# Fitting an antibody around a toxin's tyrosine

A tyrosine on one of the target's helices sits at the heart of this binding site, with an antibody light-chain loop gathered around it. The target is a toxin from Pseudomonadota, possibly just one domain of it, and the binder is an antibody Fv. All structures and changes in binding described here come from computation, not experiment.

Target sequence: MSYSLSKKAEEDIIAIYLEGASQFGTRQADHYHQKLEEAFRFLADNPEAARQRTELNPPVRVHPFKSHIILYTANEKGEVFIVRIRHGHEDWIK

Starting design: VH: QVQLVQSGAEVKKPGASVKVSCKASGYTFTSYNLHWVRQAPGQGLEWIGYINPEDGNPYYNQKFKNRVTMTRDTSTSTAYMELSRLRSEDTAVYYCARPGVDDYYTDKIEEIWGQGTTLTVSS VL: DIQMTQSPSSLSASVGDRVTITCKASQSVSGHVVSFLNWYQQKPGKAPKLLIYAASILKSGVPSRFSGSGSGTDFTLTISPVQAEDFATYYCQQLYDNPWTFGAGTKLELK

Structure prediction before any mutation:
Amino acid sequence: MSYSLSKKAEEDIIAIYLEGASQFGTRQADHYHQKLEEAFRFLADNPEAARQRTELNPPVRVHPFKSHIILYTANEKGEVFIVRIRHGHEDWIK
Amino acid sequence: QVQLVQSGAEVKKPGASVKVSCKASGYTFTSYNLHWVRQAPGQGLEWIGYINPEDGNPYYNQKFKNRVTMTRDTSTSTAYMELSRLRSEDTAVYYCARPGVDDYYTDKIEEIWGQGTTLTVSS
Amino acid sequence: DIQMTQSPSSLSASVGDRVTITCKASQSVSGHVVSFLNWYQQKPGKAPKLLIYAASILKSGVPSRFSGSGSGTDFTLTISPVQAEDFATYYCQQLYDNPWTFGAGTKLELK
């Protein structure tokens, strides 16, 4: 199964990576990114792992990942689109 | 308005110490690491280290680890860099800087540099 | 330590020219996602100004005539077209490993 990333999600990934490297070193940043990619593949294999959050506009599925939250959608064919990756402490509903 | 204002020029003899201050204003001082960089006359830039102002933990360039101490005072939003056992090759302009962080979550954080503090080490 | 070698050490250009500046690291400064390579501009008597981070990402507010490329050990800053305000010294810096070292700089002068 496959997934695709929005442009904003790609930017989110780079920002997370650079911040992690600055705070914890490049080895930890690489490790965190590897786990994040594994989470994307898990969602590609399990598109409905998270329930759709209909209170959001547009509706998205929200999957927690360590200190972050993955916002994604899945189409009728089960194709996963990663919309954003947000920090878990933020009010991402806004 | 966001700014970093550094202490004034210093003239020191070899073997002495210097403590440079960097006062932050216009932003939450404890939320961002503060770096120190120096530039000897006619030379390139040299990174010295950074401090996390929230907990006071520094991270030093190994070249300076035994001679540099970085501290901060959160009540005055001021960071300090102390360099000991000064040598003539420590003559330089010393900068504090808050590195810019392009938006982690939509917040744009601009890079800010202090004006520089000139240190002259001479007999 | 990772050594950063910039070339040329200086060059002369006219307004409107295309210039390239190179930076070579003594070992790879690339991680899994991006390279840990910054470009700075510094004018005499002023603090350095970040132009490009992660080798190729333009800092907000920096004109699009600046661009960065490269990976691993070999990196390039390109200015096209050069403007009057671009005459300055340019530095690369790696942030891959402590100490986070700079190149020696490249001075861009008006021909």

HC and LC mark the antibody's heavy and light chains, and numbering runs sequentially along each chain. At the start, LC CDR1 lies against target Ile14, Tyr17 and Leu18, while HC CDR3 reaches target Arg86 and His87.

## 1. LC Val33Ile

Q: LC Val33 rests against target Tyr17 and His33. What happens when it becomes isoleucine?

A: The modelled interface deteriorates. The mutant has no reliable pose, though one possibility is that the extra carbon crowds the two rings.

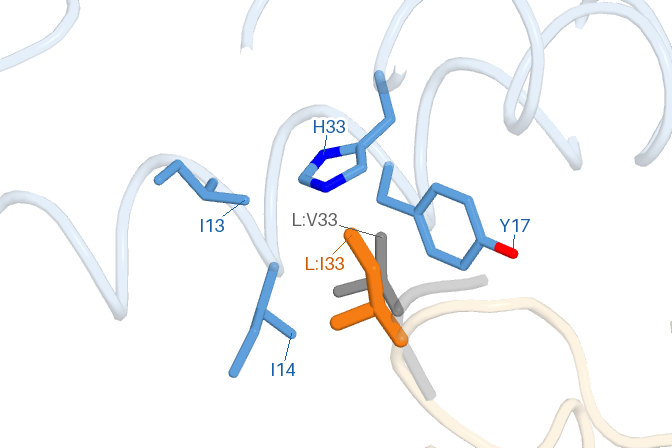
LC Val33Ile, with the old side chain in gray, the new one in orange, and target Ile13, Ile14, Tyr17 and His33 in blue. Here and below, any dashes link polar atoms that lie close in one sampled model; some don't hold up in repeat predictions, and the text doesn't count them.

## 2. LC Phe36Pro

Q: LC Phe36 covers target Tyr17, Leu18, Ala21 and Thr26. How does proline fare there?

A: It is expected to hurt badly. The new contacts are uncertain, but proline has less reach and restricts the backbone, which may distort the loop.

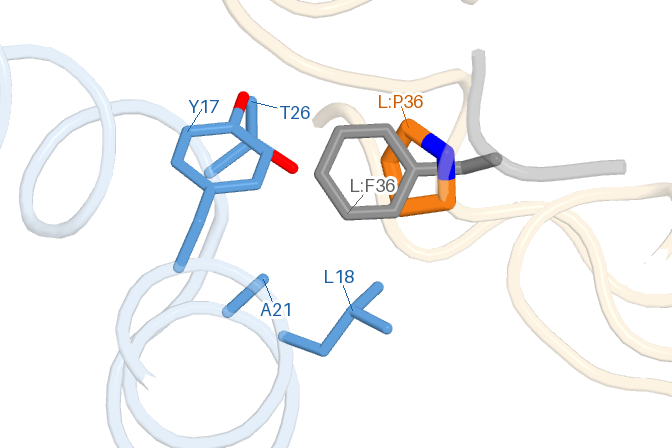
LC Phe36Pro beside target Tyr17, Leu18, Ala21 and Thr26.

## 3. LC Val33Leu

Q: What if leucine replaces LC Val33 against target Tyr17 and His33?

A: The substitution is expected to hurt. No dependable pose emerges, but leucine, like isoleucine, may be too long for this spot.

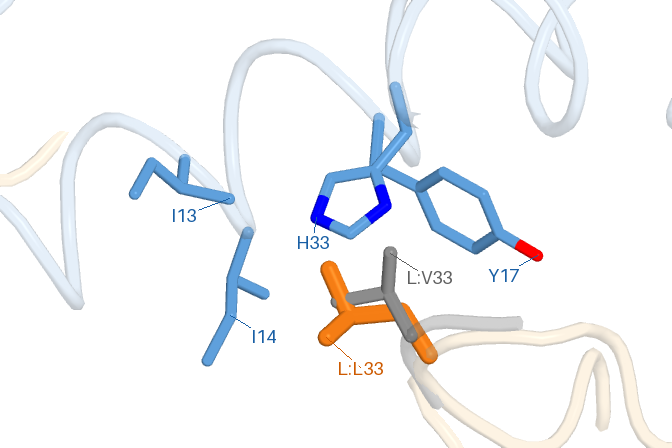
LC Val33Leu near target Ile13, Ile14, Tyr17 and His33.

## 4. LC Tyr53Leu

Q: LC Tyr53, a framework residue, leans on target Leu18. What does leucine do in its place?

A: The modelled interface deteriorates, and the binding geometry is unclear. The broad aromatic ring may cover target Leu18 in a way the shorter side chain cannot.

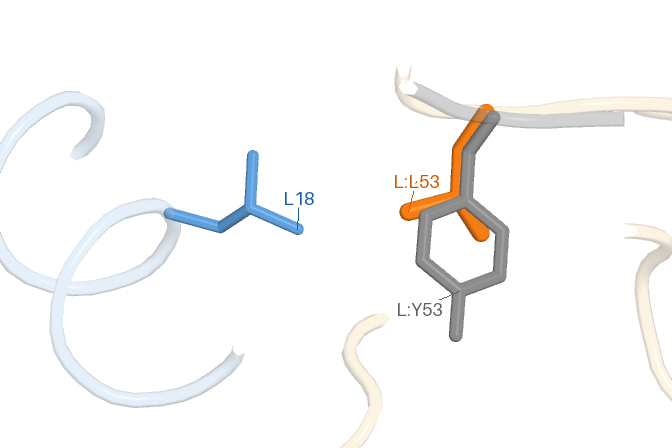
LC Tyr53Leu next to target Leu18.

## 5. LC Phe36Trp

Q: How does tryptophan compare with LC Phe36 over target Tyr17, Leu18, Ala21 and Thr26?

A: The modelled interface deteriorates sharply. The mutant cannot be placed with confidence, and a plausible cause is that the double ring is too bulky.

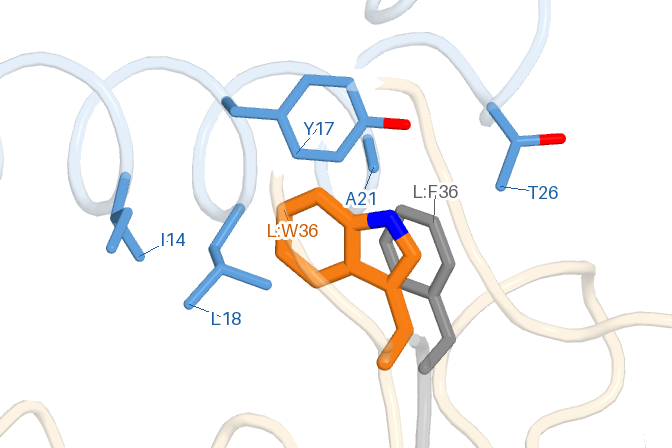
LC Phe36Trp laid onto the earlier design's pose, with target Ile14, Tyr17, Leu18, Ala21 and Thr26.

## 6. LC Gly31Thr

Q: LC Gly31 only grazes target Tyr17 and Asp30. What comes of putting threonine here?

A: It is expected to hurt a great deal. There is no trustworthy pose to inspect, but glycine may permit a tight approach or backbone turn that threonine resists.

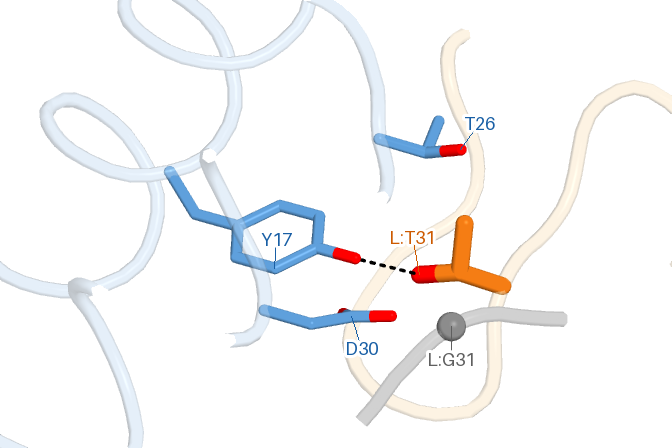
LC Gly31Thr with target Tyr17, Thr26 and Asp30.

## 7. LC Gly31Ser

Q: Serine is smaller than threonine. How does it do in place of LC Gly31, at the edge of target Tyr17 and Asp30?

A: Again the modelled interface deteriorates severely, with the pose unresolved. Even a small side chain may be too much here.

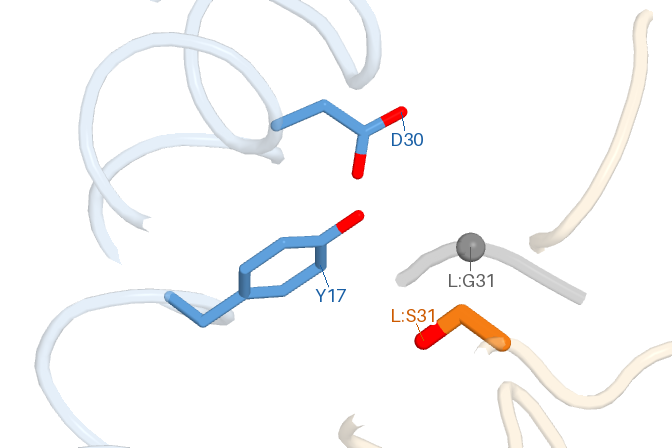
LC Gly31Ser beside target Tyr17 and Asp30.

## 8. LC Phe36Leu

Q: What happens when leucine takes over from LC Phe36 on target Tyr17, Leu18, Ala21 and Thr26?

A: The modelled interface improves, making this the best design so far. Leucine only brushes those residues, but LC Val33 gains contact with target Ile14, and the LC Tyr96 backbone hydrogen-bonds to target Thr26. A medium-sized hydrophobic side chain may let its neighbours settle closer, without proline's backbone constraint.

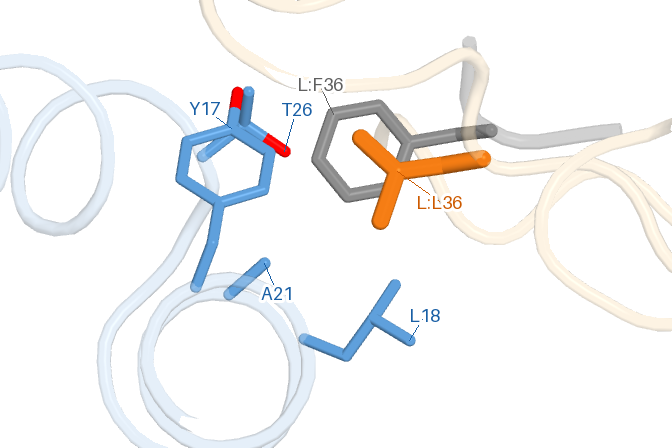
LC Phe36Leu among target Tyr17, Leu18, Ala21 and Thr26.

## 9. HC Asp102Ser

Q: HC Asp102, in CDR3, has no consistent contact with the target. With LC Leu36 in place, what does serine change?

A: It is expected to help, and it joins the best design so far. HC Ser102 sits against target Ala15, and LC Leu36 firms up against target Tyr17. A small, neutral residue is probably easier to accommodate beside alanine than a charged one.

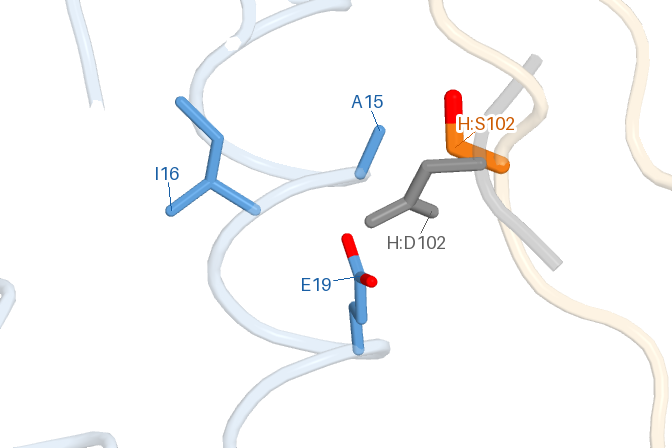
HC Asp102Ser near target Ala15, Ile16 and Glu19.

## 10. LC Val34Tyr

Q: LC Val34 nestles among target Ile14, Tyr17 and Leu18. How does tyrosine fare?

A: The modelled interface deteriorates greatly. No pose is convincing, and the likeliest reading is that the ring overfills a valine-sized space.

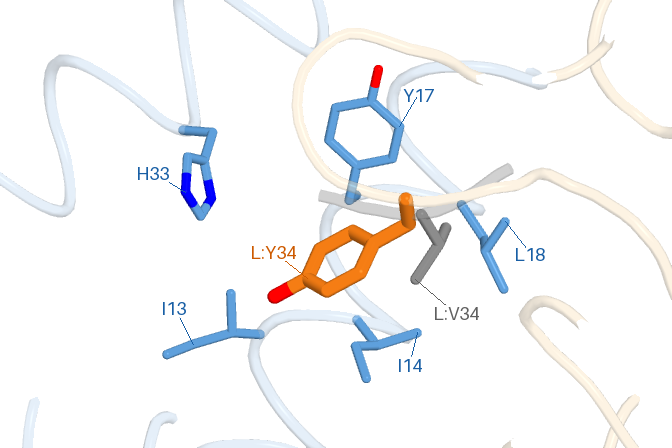
LC Val34Tyr with target Ile13, Ile14, Tyr17, Leu18 and His33.

## 11. LC Gly31Ser

Q: LC Gly31 now lightly touches target Tyr17, Thr26 and Asp30. What does serine do alongside LC Leu36 and HC Ser102?

A: It is still expected to hurt badly. Serine contacts and hydrogen-bonds to target Tyr17, and LC Leu36 picks up target Leu18. However, the LC His32 backbone loses its hydrogen bonds to target Tyr17 and Asp30, and HC Ser102 leaves target Ala15. The added side chain seems to push the neighbouring backbone out of position.

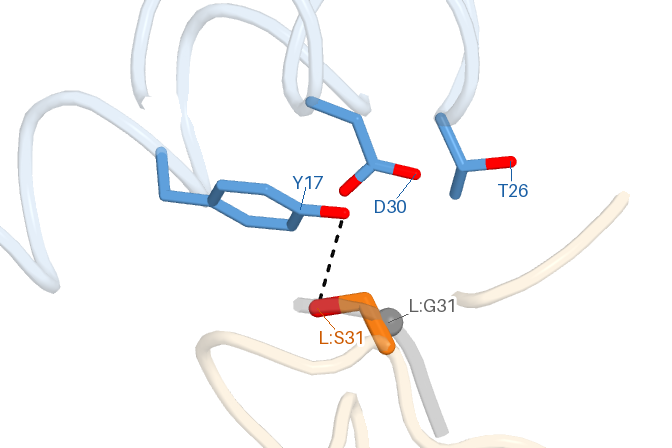
LC Gly31Ser facing target Tyr17, Thr26 and Asp30.

## 12. LC Val33Leu

Q: LC Val33 now meets target Ile14 as well as Tyr17 and His33. How does leucine compare in this setting?

A: The modelled interface deteriorates. Leucine additionally reaches target Ile13, and HC Tyr104 gains target Asp12 and Arg86. But LC Val34 loses its packing with target Leu18, LC Leu36 with target Tyr17, and HC Tyr105 no longer hydrogen-bonds to the target Asp91 backbone. The longer side chain may prop its neighbours away from the surface.

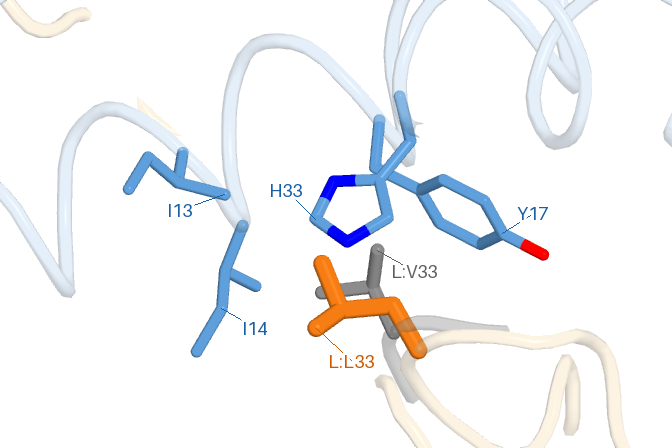
LC Val33Leu against target Ile13, Ile14, Tyr17 and His33.

## 13. LC Val34Leu

Q: What if LC Val34, lying against target Ile14, Tyr17 and Leu18, becomes leucine?

A: This is expected to hurt severely. Leucine keeps the same partners, but LC Val33 loses target Ile14, and HC Tyr105 loses its hydrogen bond to the target Asp91 backbone. As with tyrosine, excess bulk is a likely cause, though the contacts only partly explain so large an effect.

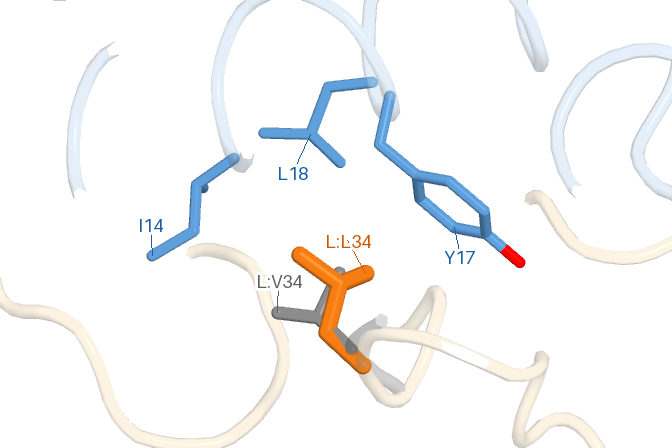
LC Val34Leu among target Ile14, Tyr17 and Leu18.

## 14. LC Val33Asn

Q: How does asparagine do where LC Val33 meets target Ile14, Tyr17 and His33?

A: The modelled interface deteriorates sharply. Its geometry is uncertain, but burying a polar amide against this largely nonpolar patch probably costs more than adding a carbon does.

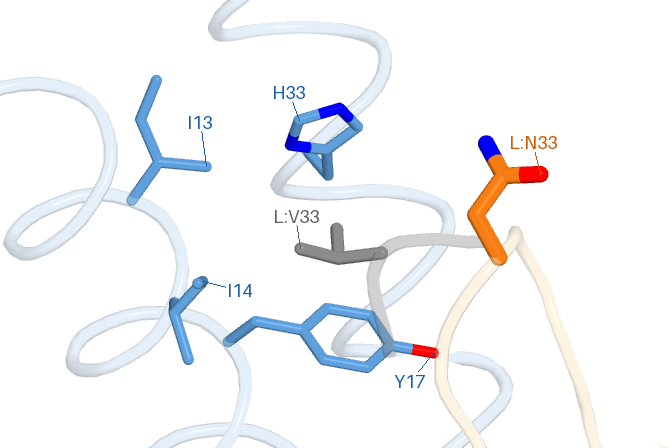
LC Val33Asn laid onto the earlier design's pose, with target Ile13, Ile14, Tyr17 and His33.

## 15. HC Ile109Leu

Q: HC Ile109, in CDR3, makes no lasting contact with the target. What does its isomer leucine do?

A: The modelled interface improves, and this mutant becomes the best design so far. Leucine just skims target Leu18. Elsewhere, HC Asn33 gains backbone-mediated hydrogen bonds with target Gln23, and HC Asp107 forms a salt bridge with target Arg86, although HC Ser102 loses target Ala15. The benefit looks indirect, perhaps arising from a shift in how the loop sits.

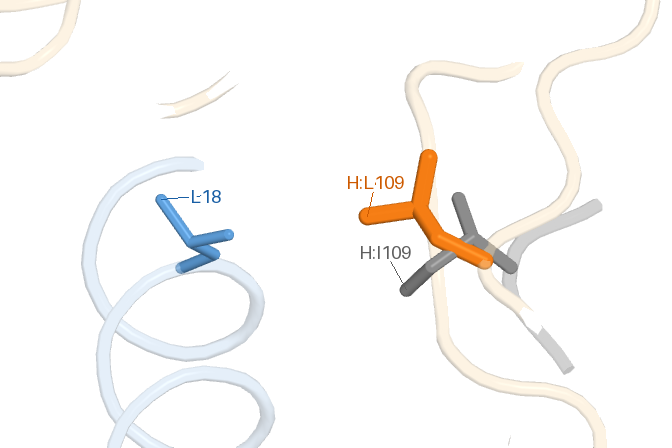
HC Ile109Leu near target Leu18.

## 16. LC Tyr96Gln

Q: LC Tyr96, in CDR3, lies against target Thr26 and hydrogen-bonds to it through its own backbone. What happens with glutamine?

A: It is expected to hurt greatly. The hydrogen bond survives, but the packing disappears, and LC Val33 loses target Ile14. New contacts from LC His32 to target Tyr17 and His33 do not compensate, which suggests the aromatic ring matters.

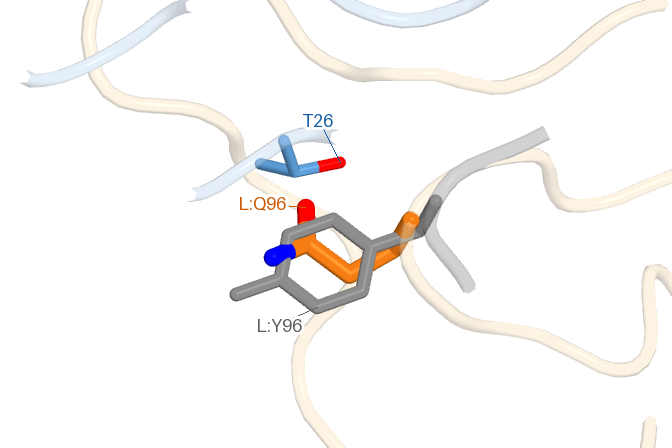
LC Tyr96Gln beside target Thr26.

## 17. HC Tyr32Lys

Q: HC Tyr32, in CDR1, rests on target Gln23. How does lysine compare?

A: The modelled interface holds about level, so tyrosine stays. Lysine forms a salt bridge with target Glu19, but target Arg86 loses both its salt bridge with HC Asp107 and its hydrogen bond to the HC Tyr104 backbone. The gain and losses appear to cancel.

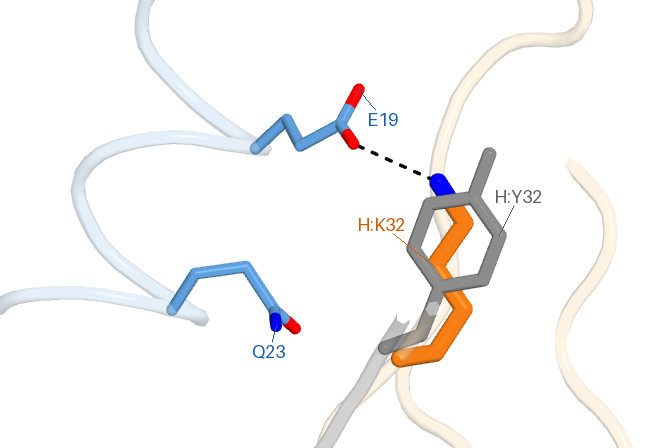
HC Tyr32Lys with target Glu19 and Gln23.

## What the target wants

The best design overall carries LC Phe36Leu, HC Asp102Ser and HC Ile109Leu. Its modelled interface improves greatly on the start and is predicted with confidence.

Final design: VH: QVQLVQSGAEVKKPGASVKVSCKASGYTFTSYNLHWVRQAPGQGLEWIGYINPEDGNPYYNQKFKNRVTMTRDTSTSTAYMELSRLRSEDTAVYYCARPGVSDYYTDKLEEIWGQGTTLTVSS VL: DIQMTQSPSSLSASVGDRVTITCKASQSVSGHVVSLLNWYQQKPGKAPKLLIYAASILKSGVPSRFSGSGSGTDFTLTISPVQAEDFATYYCQQLYDNPWTFGAGTKLELK

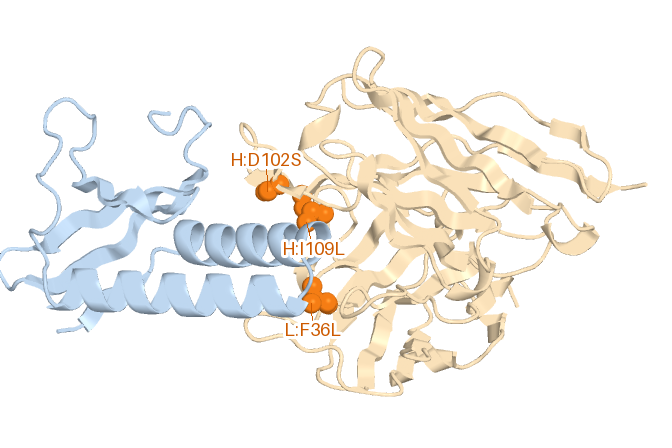
The final complex, with the target in pale blue, the binder in pale orange and the side chains that differ from the start as orange spheres.

The predictions favor a close, mostly hydrophobic fit around target Ile14, Tyr17 and Leu18. That means valines at LC 33 and 34, leucine at LC 36, and glycine at LC 31, which appears to let the LC His32 backbone bond to target Tyr17 and Asp30. They also favor keeping tyrosine at LC 53 and 96, against target Leu18 and Thr26 respectively.

On the heavy chain, they prefer a small, neutral serine at 102 and leucine at 109. In the final model, HC Asn33 hydrogen-bonds with target Ser22 and Gln23, HC Tyr104 lies against target Arg86, Glu90 and Asp91, and HC Asp107 pairs with target Lys8, Arg84 and Arg86 despite the nearby like charge of target Asp12. No substitution tests those three binder residues.

Above all, the predictions argue against extra bulk at LC 33, 34 or 36, a polar residue at LC 33, proline at LC 36, and adding a side chain at LC 31.